# Designing a nanobody against urease accessory protein UreE

Target, UreE from Alphaproteobacteria: MLMIARILGASDDPDLHARLHAHEHADTREWVTLSRADLARRRMRVASDRGTEIAIALPRDTPLFDGAVLHLDAARAIVVRMEAEEWLRLRPRDTDAALRIGYHAGNLHWRARFEGDDLLVALERPRATYLDRLAAFLADGDIRLIGTGGDDETKTPARAGGRA

Starting nanobody, numbered sequentially: EVQLVESGGGLVQAGESLRLSCAASGSISSFNAVGWYRQPPGKQREGVAAIIGDDVTGYAESVKGRFAISKANAKNTVYLQMNSLRPEDTAVYYCKVTYGFREYWGQGTQVTVSS

Predicted structure:
């Protein structure tokens, strides 16, 4: 159980940037995914996406926010992110396409989940930035976009709370 | 399945403009990608311009700043505005769409640019 009594700063803080970047590169940055309602709380017990158990007990005047750095040492960084509100749903043509798009999304460090045959990518940047990186897959017919006028049977995915 | 009909080709002089149209039988907003390709005399077909989804446009380096791709979803039509035409733009121009996992091509329209 990791105890958190203060926020170290924001993830975009210049003073923290190099250390956070090192953890991203080393795959040792962990996420605590919180809803908008959770951000109003000051006390909670949560788990990171890597299973680290965290007890948050912040002073009343210390708000949680998207990008709050909860922990940062040589072994790991733990950062708050808000639940994604929008997702891009990608359906691969076959197993080969699925492997290639999965590898591609992983290399780009996209927040992704799987639902049936589909890869879902959280839209944390403008939609166009994702489509630009998918252009060859879409133009070649390796994947299709679901829910953009061409597919009527796929439901919108449930909102991704903290994923395991 | 998807049928594409190009129009707007012809003979023009260098420096002039043409607008190509590609009418599609399906809803154009549902396509993964729509684009224009060209085949110059005696050469392989090459990409010219594309729209990926509704958001991203791309152009061949040789046409950047001179050509503009657009689409009118209500008309199920893709356009290629070609300005400042040069003799090396002479080619058969093809409309291509990707729908589902398949590519569909138009029959092509000839563009000839004289000096």

Every structure and outcome here is a computed prediction, not a measurement.

## CDR1 and CDR3 along the target backbone

The first trial is Asn32Gly. In the starting design, our baseline, binder Asn32 in CDR1 rests against target Leu138 and Arg144 and hydrogen-bonds to the backbone of Ile143. In predicted binding, the variant underperforms the baseline. It has no reliable pose, but the likely cause is that glycine lacks a side chain to make these contacts.

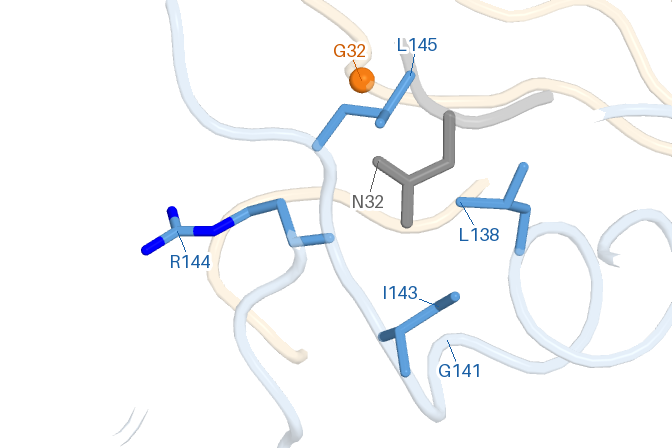
Asn32Gly, with the old side chain in gray, the new residue in orange and target residues, including Leu138, Ile143 and Arg144, in blue. These views use one predicted model apiece and draw its polar contacts as dashes; a bond that most other predictions lack is treated as absent in the text.

Next is Thr98Ile in CDR3. Binder Thr98 touches target Ala139 and hydrogen-bonds to its backbone. The call for this swap is that predicted binding is down. The complex cannot be modelled with confidence. Isoleucine keeps threonine's branching but is larger and has no hydroxyl, so it probably forfeits the hydrogen bond.

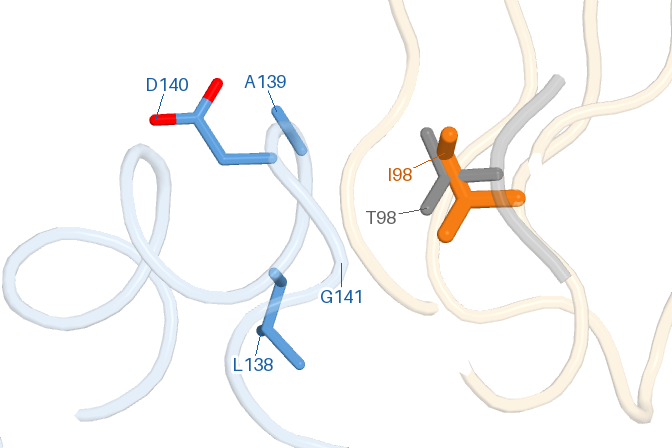
Thr98Ile beside target Leu138, Ala139 and Asp140.

Asn32Trp + Val56Leu enlarges two binder residues: Asn32, by target Leu138, Ile143 and Arg144, and Val56 in CDR2, which lies on the target's helical Ala128, Leu131 and Asp132. The predicted affinity trails that of the baseline. No dependable pose emerges, and either larger side chain might crowd the interface.

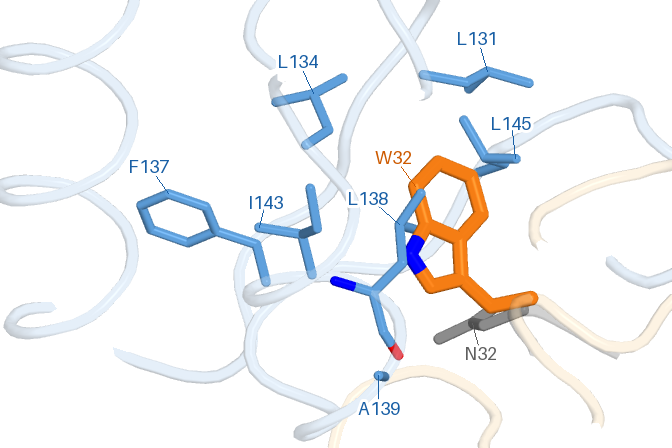
Asn32Trp laid onto the earlier design's pose, near target Leu138, Ile143 and Leu145.

## Charges near target Arg127 and Asp140

Asp55Glu lengthens an acidic side chain in CDR2. Binder Asp55 forms a salt bridge with target Arg127 and touches Ala128 and Leu131. The variant is predicted to outperform the baseline and replaces it. Glu55 keeps the bridge and the Leu131 contact, and now leans on Arg127 in place of Ala128. The extra methylene plausibly lets it lie along the arginine while the charges stay paired.

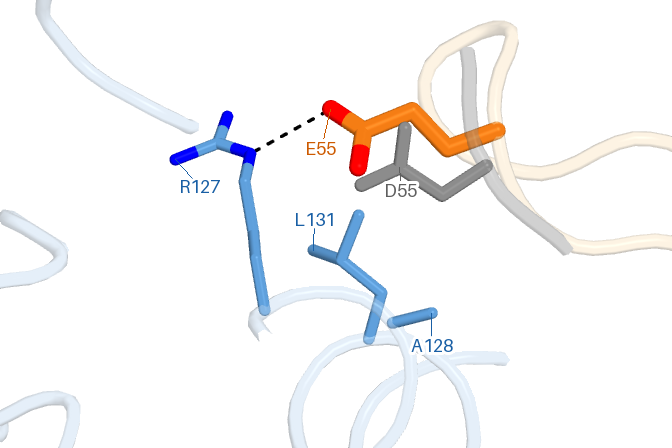
Asp55Glu with target Arg127, Ala128 and Leu131.

Glu55Ser + Tyr99Phe changes that same partner of target Arg127, along with binder Tyr99, which has no lasting target contact. Here the prediction is that binding goes down. Ser55 only grazes Arg127 and Leu131, and Phe99 stays out of contact. Losing the salt bridge is the likeliest cause, although the trial does not separate the swaps.

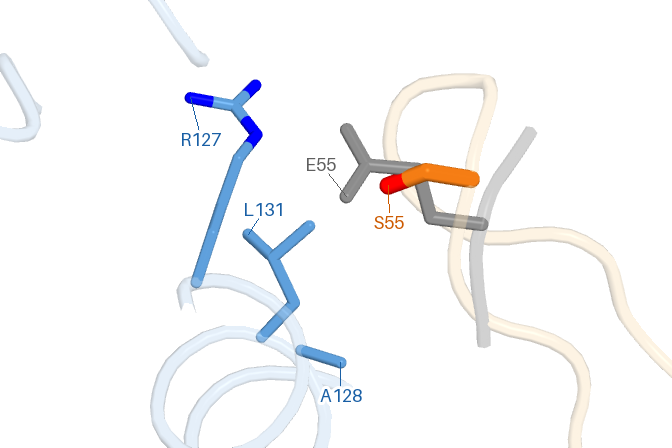
Glu55Ser with target Arg127, Ala128 and Leu131.

Glu103Leu alters CDR3, where binder Glu103 sits against target Asp140, one negative charge beside another. The computed affinity exceeds that of the baseline, so the swap is carried forward. Leu103 still touches Asp140 but is uncharged, which suggests that the gain comes from relieving repulsion.

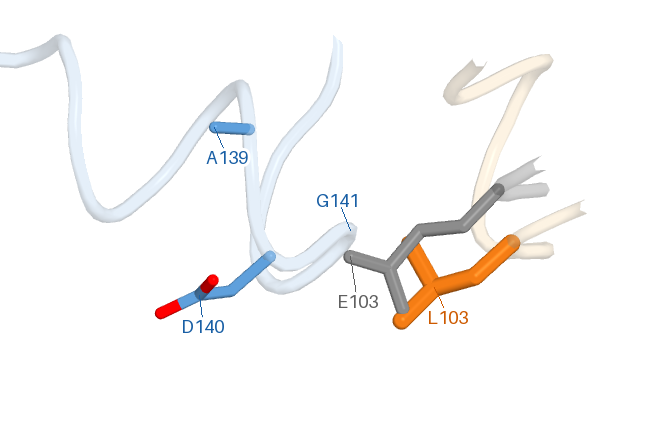
Glu103Leu beside target Ala139, Asp140 and Gly141.

## The loops across the target's helix and strands

In Asn32Lys + Asp54Glu, the outgoing binder Asn32 hydrogen-bonds to the backbone of target Ile143, while Asp54 in CDR2 has no regular partner. Predicted binding falls far below the baseline, and the binder cannot be placed reliably. Lysine may lose the hydrogen bond and bring positive charge too near target Arg144, though Glu54 could also contribute.

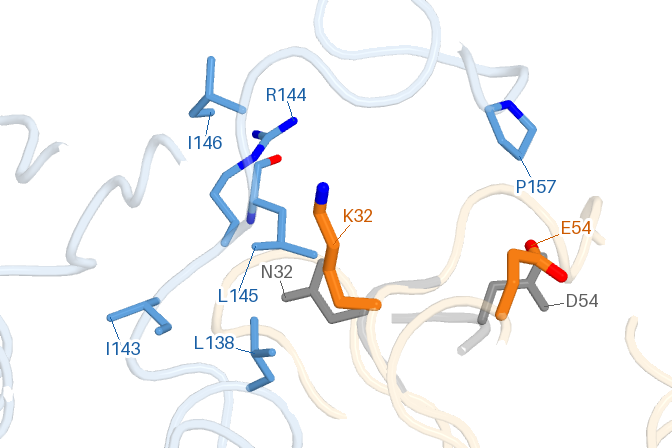
Asn32Lys + Asp54Glu laid onto the earlier design's pose, with target Leu138, Ile143 and Arg144.

Ser29Gly + Glu55Asp + Phe101Met spans all three loops. Binder Ser29 makes no steady contact, Glu55 pairs with target Arg127, and Phe101 lies across target Arg91, Pro92, Arg93, Asp142, Ile143 and Arg144. The call is that predicted binding is sharply down, with no trustworthy pose. Asp55 undoes an earlier gain, and flexible methionine may cover the broad patch less well than a flat ring.

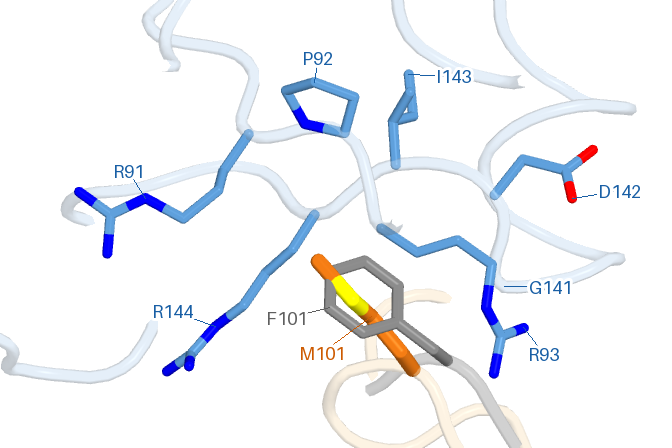
Phe101Met among target Arg91 to Arg93 and Gly141 to Arg144.

Asn32Tyr puts a ring in place of the binder amide that bonds to target Ile143. Its expected affinity trails the baseline's. Tyr32 settles against target Leu138 and Leu145, the binder shifts, and its Thr98 no longer nestles against Ala139. The new hydrophobic contacts apparently do not repay the lost hydrogen bond and the displacement.

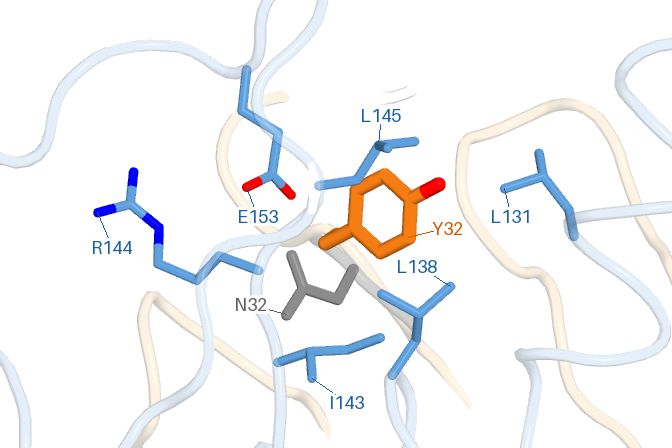
Asn32Tyr near target Leu138, Ile143 and Leu145.

Ser30Asp adds a charge at a CDR1 position with no persistent target contact. The variant's predicted binding parallels the baseline, and the swap is not kept. The pose moves, but Asp30 finds no steady partner either, which probably explains the indifference.

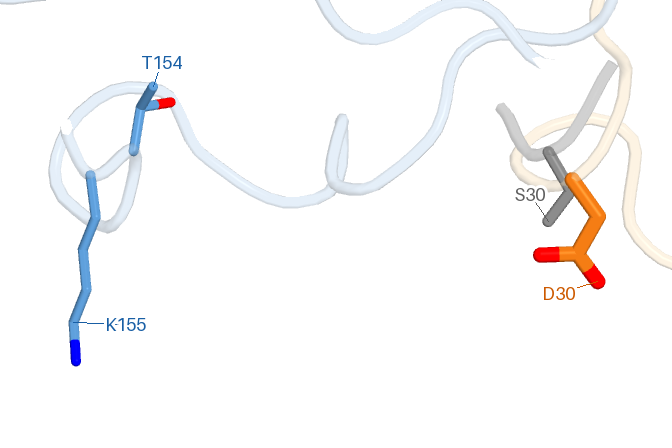
Ser30Asp with target Thr154 and Lys155.

Asp54Gln + Thr98Asn changes the binder's unengaged Asp54 and the threonine that holds target Ala139. By prediction, binding is down. Gln54 remains unengaged, while Asn98 bonds to the backbone of target Leu138 instead. The binder moves, its Ala33 leaves Ala139, and its Lys96 loses a salt bridge with target Asp140. Position 98 seems to need a hydrogen bond of a particular reach, though its swap is not tested alone.

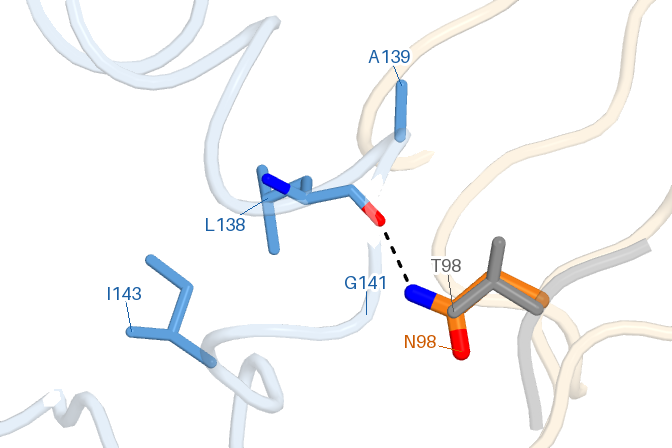
Thr98Asn beside target Leu138, Ala139 and Gly141.

Ala33Phe + Ile52Met alters two binder residues facing the helix: Ala33 touches target Ala139, and Ile52 touches Ala135 and Leu138. The predicted affinity trails the baseline's by a wide margin. There is no convincing pose to inspect, but a phenyl ring may not fit where a methyl group meets the helix, and methionine may fit less snugly than isoleucine.

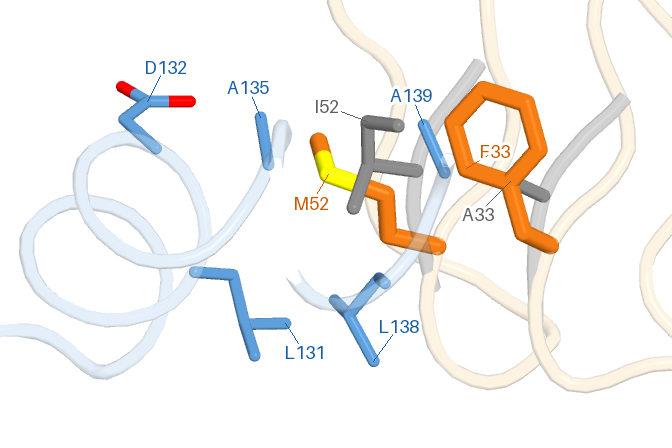
Ala33Phe + Ile52Met with target Ala135, Leu138 and Ala139.

In Asn32Asp + Gly100Ala, binder Asn32 starts out bonded to the backbone of target Ile143, and Gly100 brushes Gly141, Ile143 and Arg144. The variant outperforms the baseline in modelled binding, and both swaps are kept. In a shifted pose, Asp32 lies against target Arg144 and forms a salt bridge with it, Ala100 only skims that arginine, and binder Lys96 loses its bridge to Asp140. The new charge pair is a plausible source of the gain, but the two swaps cannot be told apart.

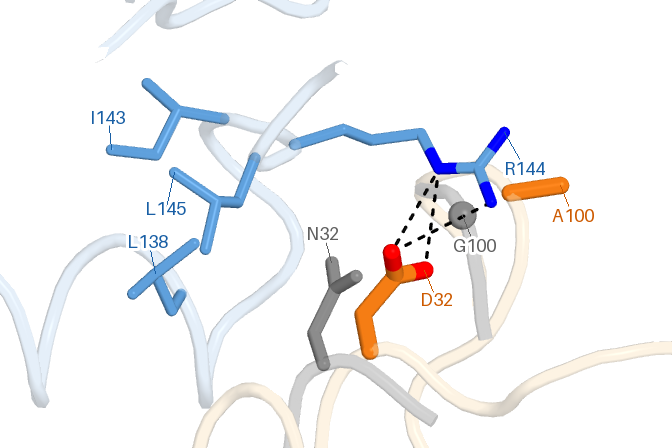
Asn32Asp + Gly100Ala near target Leu138, Ile143, Arg144 and Leu145.

Next comes Gly58Lys + Ala100Asn + Phe101Tyr. Binder Gly58 in CDR2 has no stable contact, Ala100 skims target Arg144, and Phe101 covers the patch around Arg91 and Ile143. The call is that predicted binding is up, making this the baseline.

Lys58 forms a salt bridge with target Asp132 and touches Ala135. Tyr101 retains most of the ring's contacts and adds a hydrogen bond to the Arg91 backbone, while Asn100 hardly meets Arg144. As the pose shifts, binder Asp32 trades its salt bridge for contact with target Leu138 and a hydrogen bond to the Leu145 backbone. Any of these new interactions may contribute.

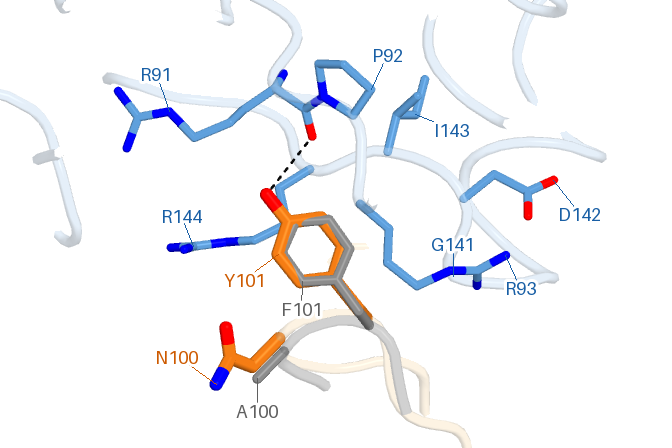
Ala100Asn + Phe101Tyr with target Arg91, Pro92, Arg93, Ile143 and Arg144.

## CDR3 at target Asp140 and Arg91

Phe31Val + Thr57Leu + Leu103Gln changes two binder residues without steady contacts, plus Leu103, which rests on target Asp140. The computed affinity roughly equals that of the baseline, which stays unchanged. Val31 and Leu57 remain uninvolved, and Gln103 touches Asp140 and hydrogen-bonds to its backbone. The extra bond brings no evident net gain, so avoiding negative charge may be what matters most at 103.

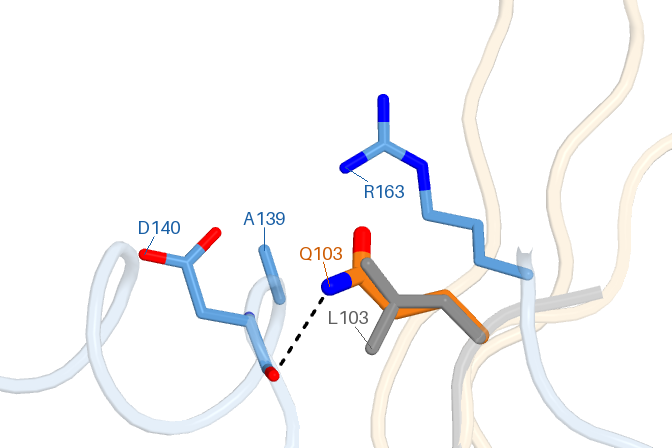
Leu103Gln, with the old binder laid onto the new pose, near target Ala139, Asp140 and Arg163.

Tyr101Asn replaces the binder ring that bonds to the target's Arg91 backbone and covers Arg91, Pro92, Arg93, Ile143 and Arg144. The variant is predicted to underperform the baseline. Asn101 hydrogen-bonds to the backbones of Arg91 and Gly141, and binder Asn100 gains a bond to Arg144, but packing at 101 shrinks to Arg93 and Arg144. Added hydrogen bonds apparently cannot replace a broad aromatic surface.

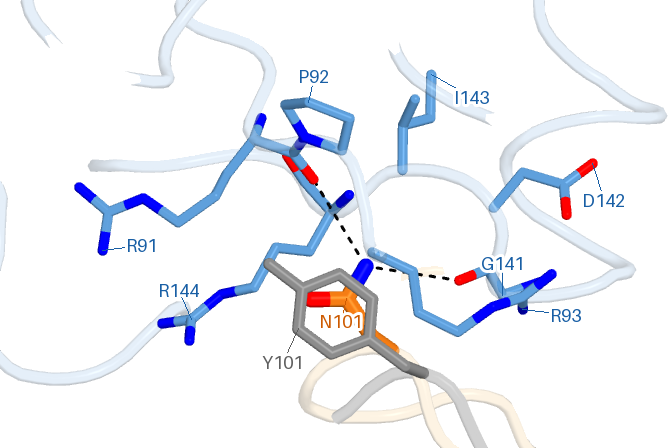
Tyr101Asn with target Arg91, Arg93, Gly141 and Arg144.

Tyr101Gly removes the side chain from that same target patch. The prediction is that binding is down. The binder shifts, and Gly101 makes only glancing contact with target Arg93, Gly141 and Arg144, again suggesting that the ring's coverage matters.

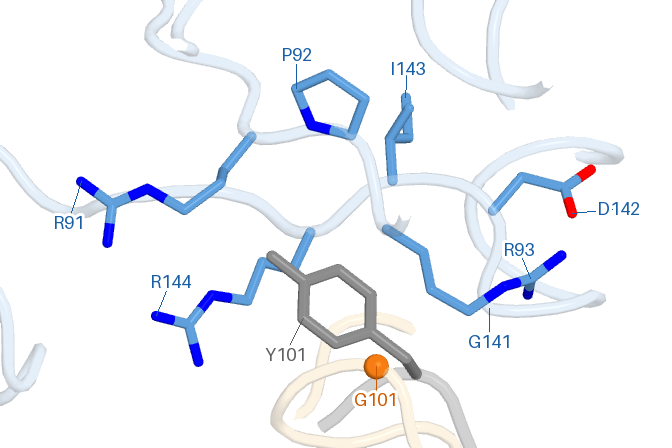
Tyr101Gly with target Arg91, Arg93, Gly141 and Arg144.

## The whole interface

The best design is the last baseline, Asn32Asp + Asp55Glu + Gly58Lys + Gly100Asn + Phe101Tyr + Glu103Leu. It is predicted to bind far better than the start, and its interface is modelled with moderate confidence.

Final sequence: EVQLVESGGGLVQAGESLRLSCAASGSISSFDAVGWYRQPPGKQREGVAAIIGDEVTKYAESVKGRFAISKANAKNTVYLQMNSLRPEDTAVYYCKVTYNYRLYWGQGTQVTVSS

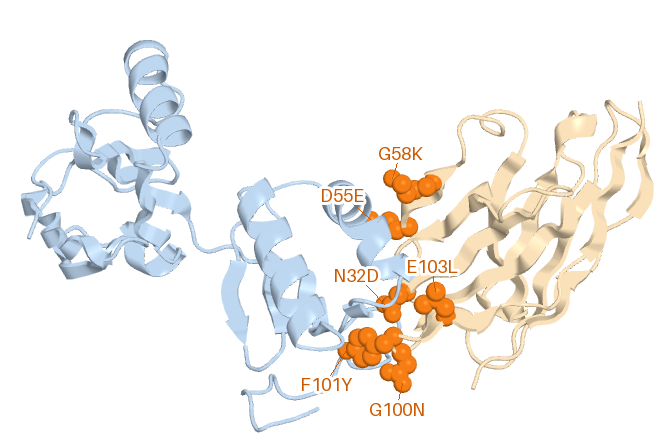
The final complex, with the target in pale blue, the binder in pale orange and side chains that differ from the start as orange spheres.

Along the target's helix, the predictions favor compact hydrophobic residues flanked by complementary charges. Binder Ala33, Ile52 and Val56 supply the packing, while Glu55 pairs with target Arg127 and Lys58 with Asp132. Binder Thr98 appears to have the size and hydroxyl suited to the Ala139 backbone.

Toward the target's strands and loops, they favor an aromatic ring at binder position 101, a short polar or acidic side chain at 32, and an uncharged one at 103 beside target Asp140. Only Glu55 and Leu103 show their predicted gains as single swaps; the other retained changes arrive in groups.

The predictions argue against glycine or bulky residues at binder position 32, replacing Thr98, and removing the ring at 101. With less certainty, since the swaps come in combination, they also disfavor positive charge at 32, losing the acid at 55, and adding bulk where the binder meets the helix.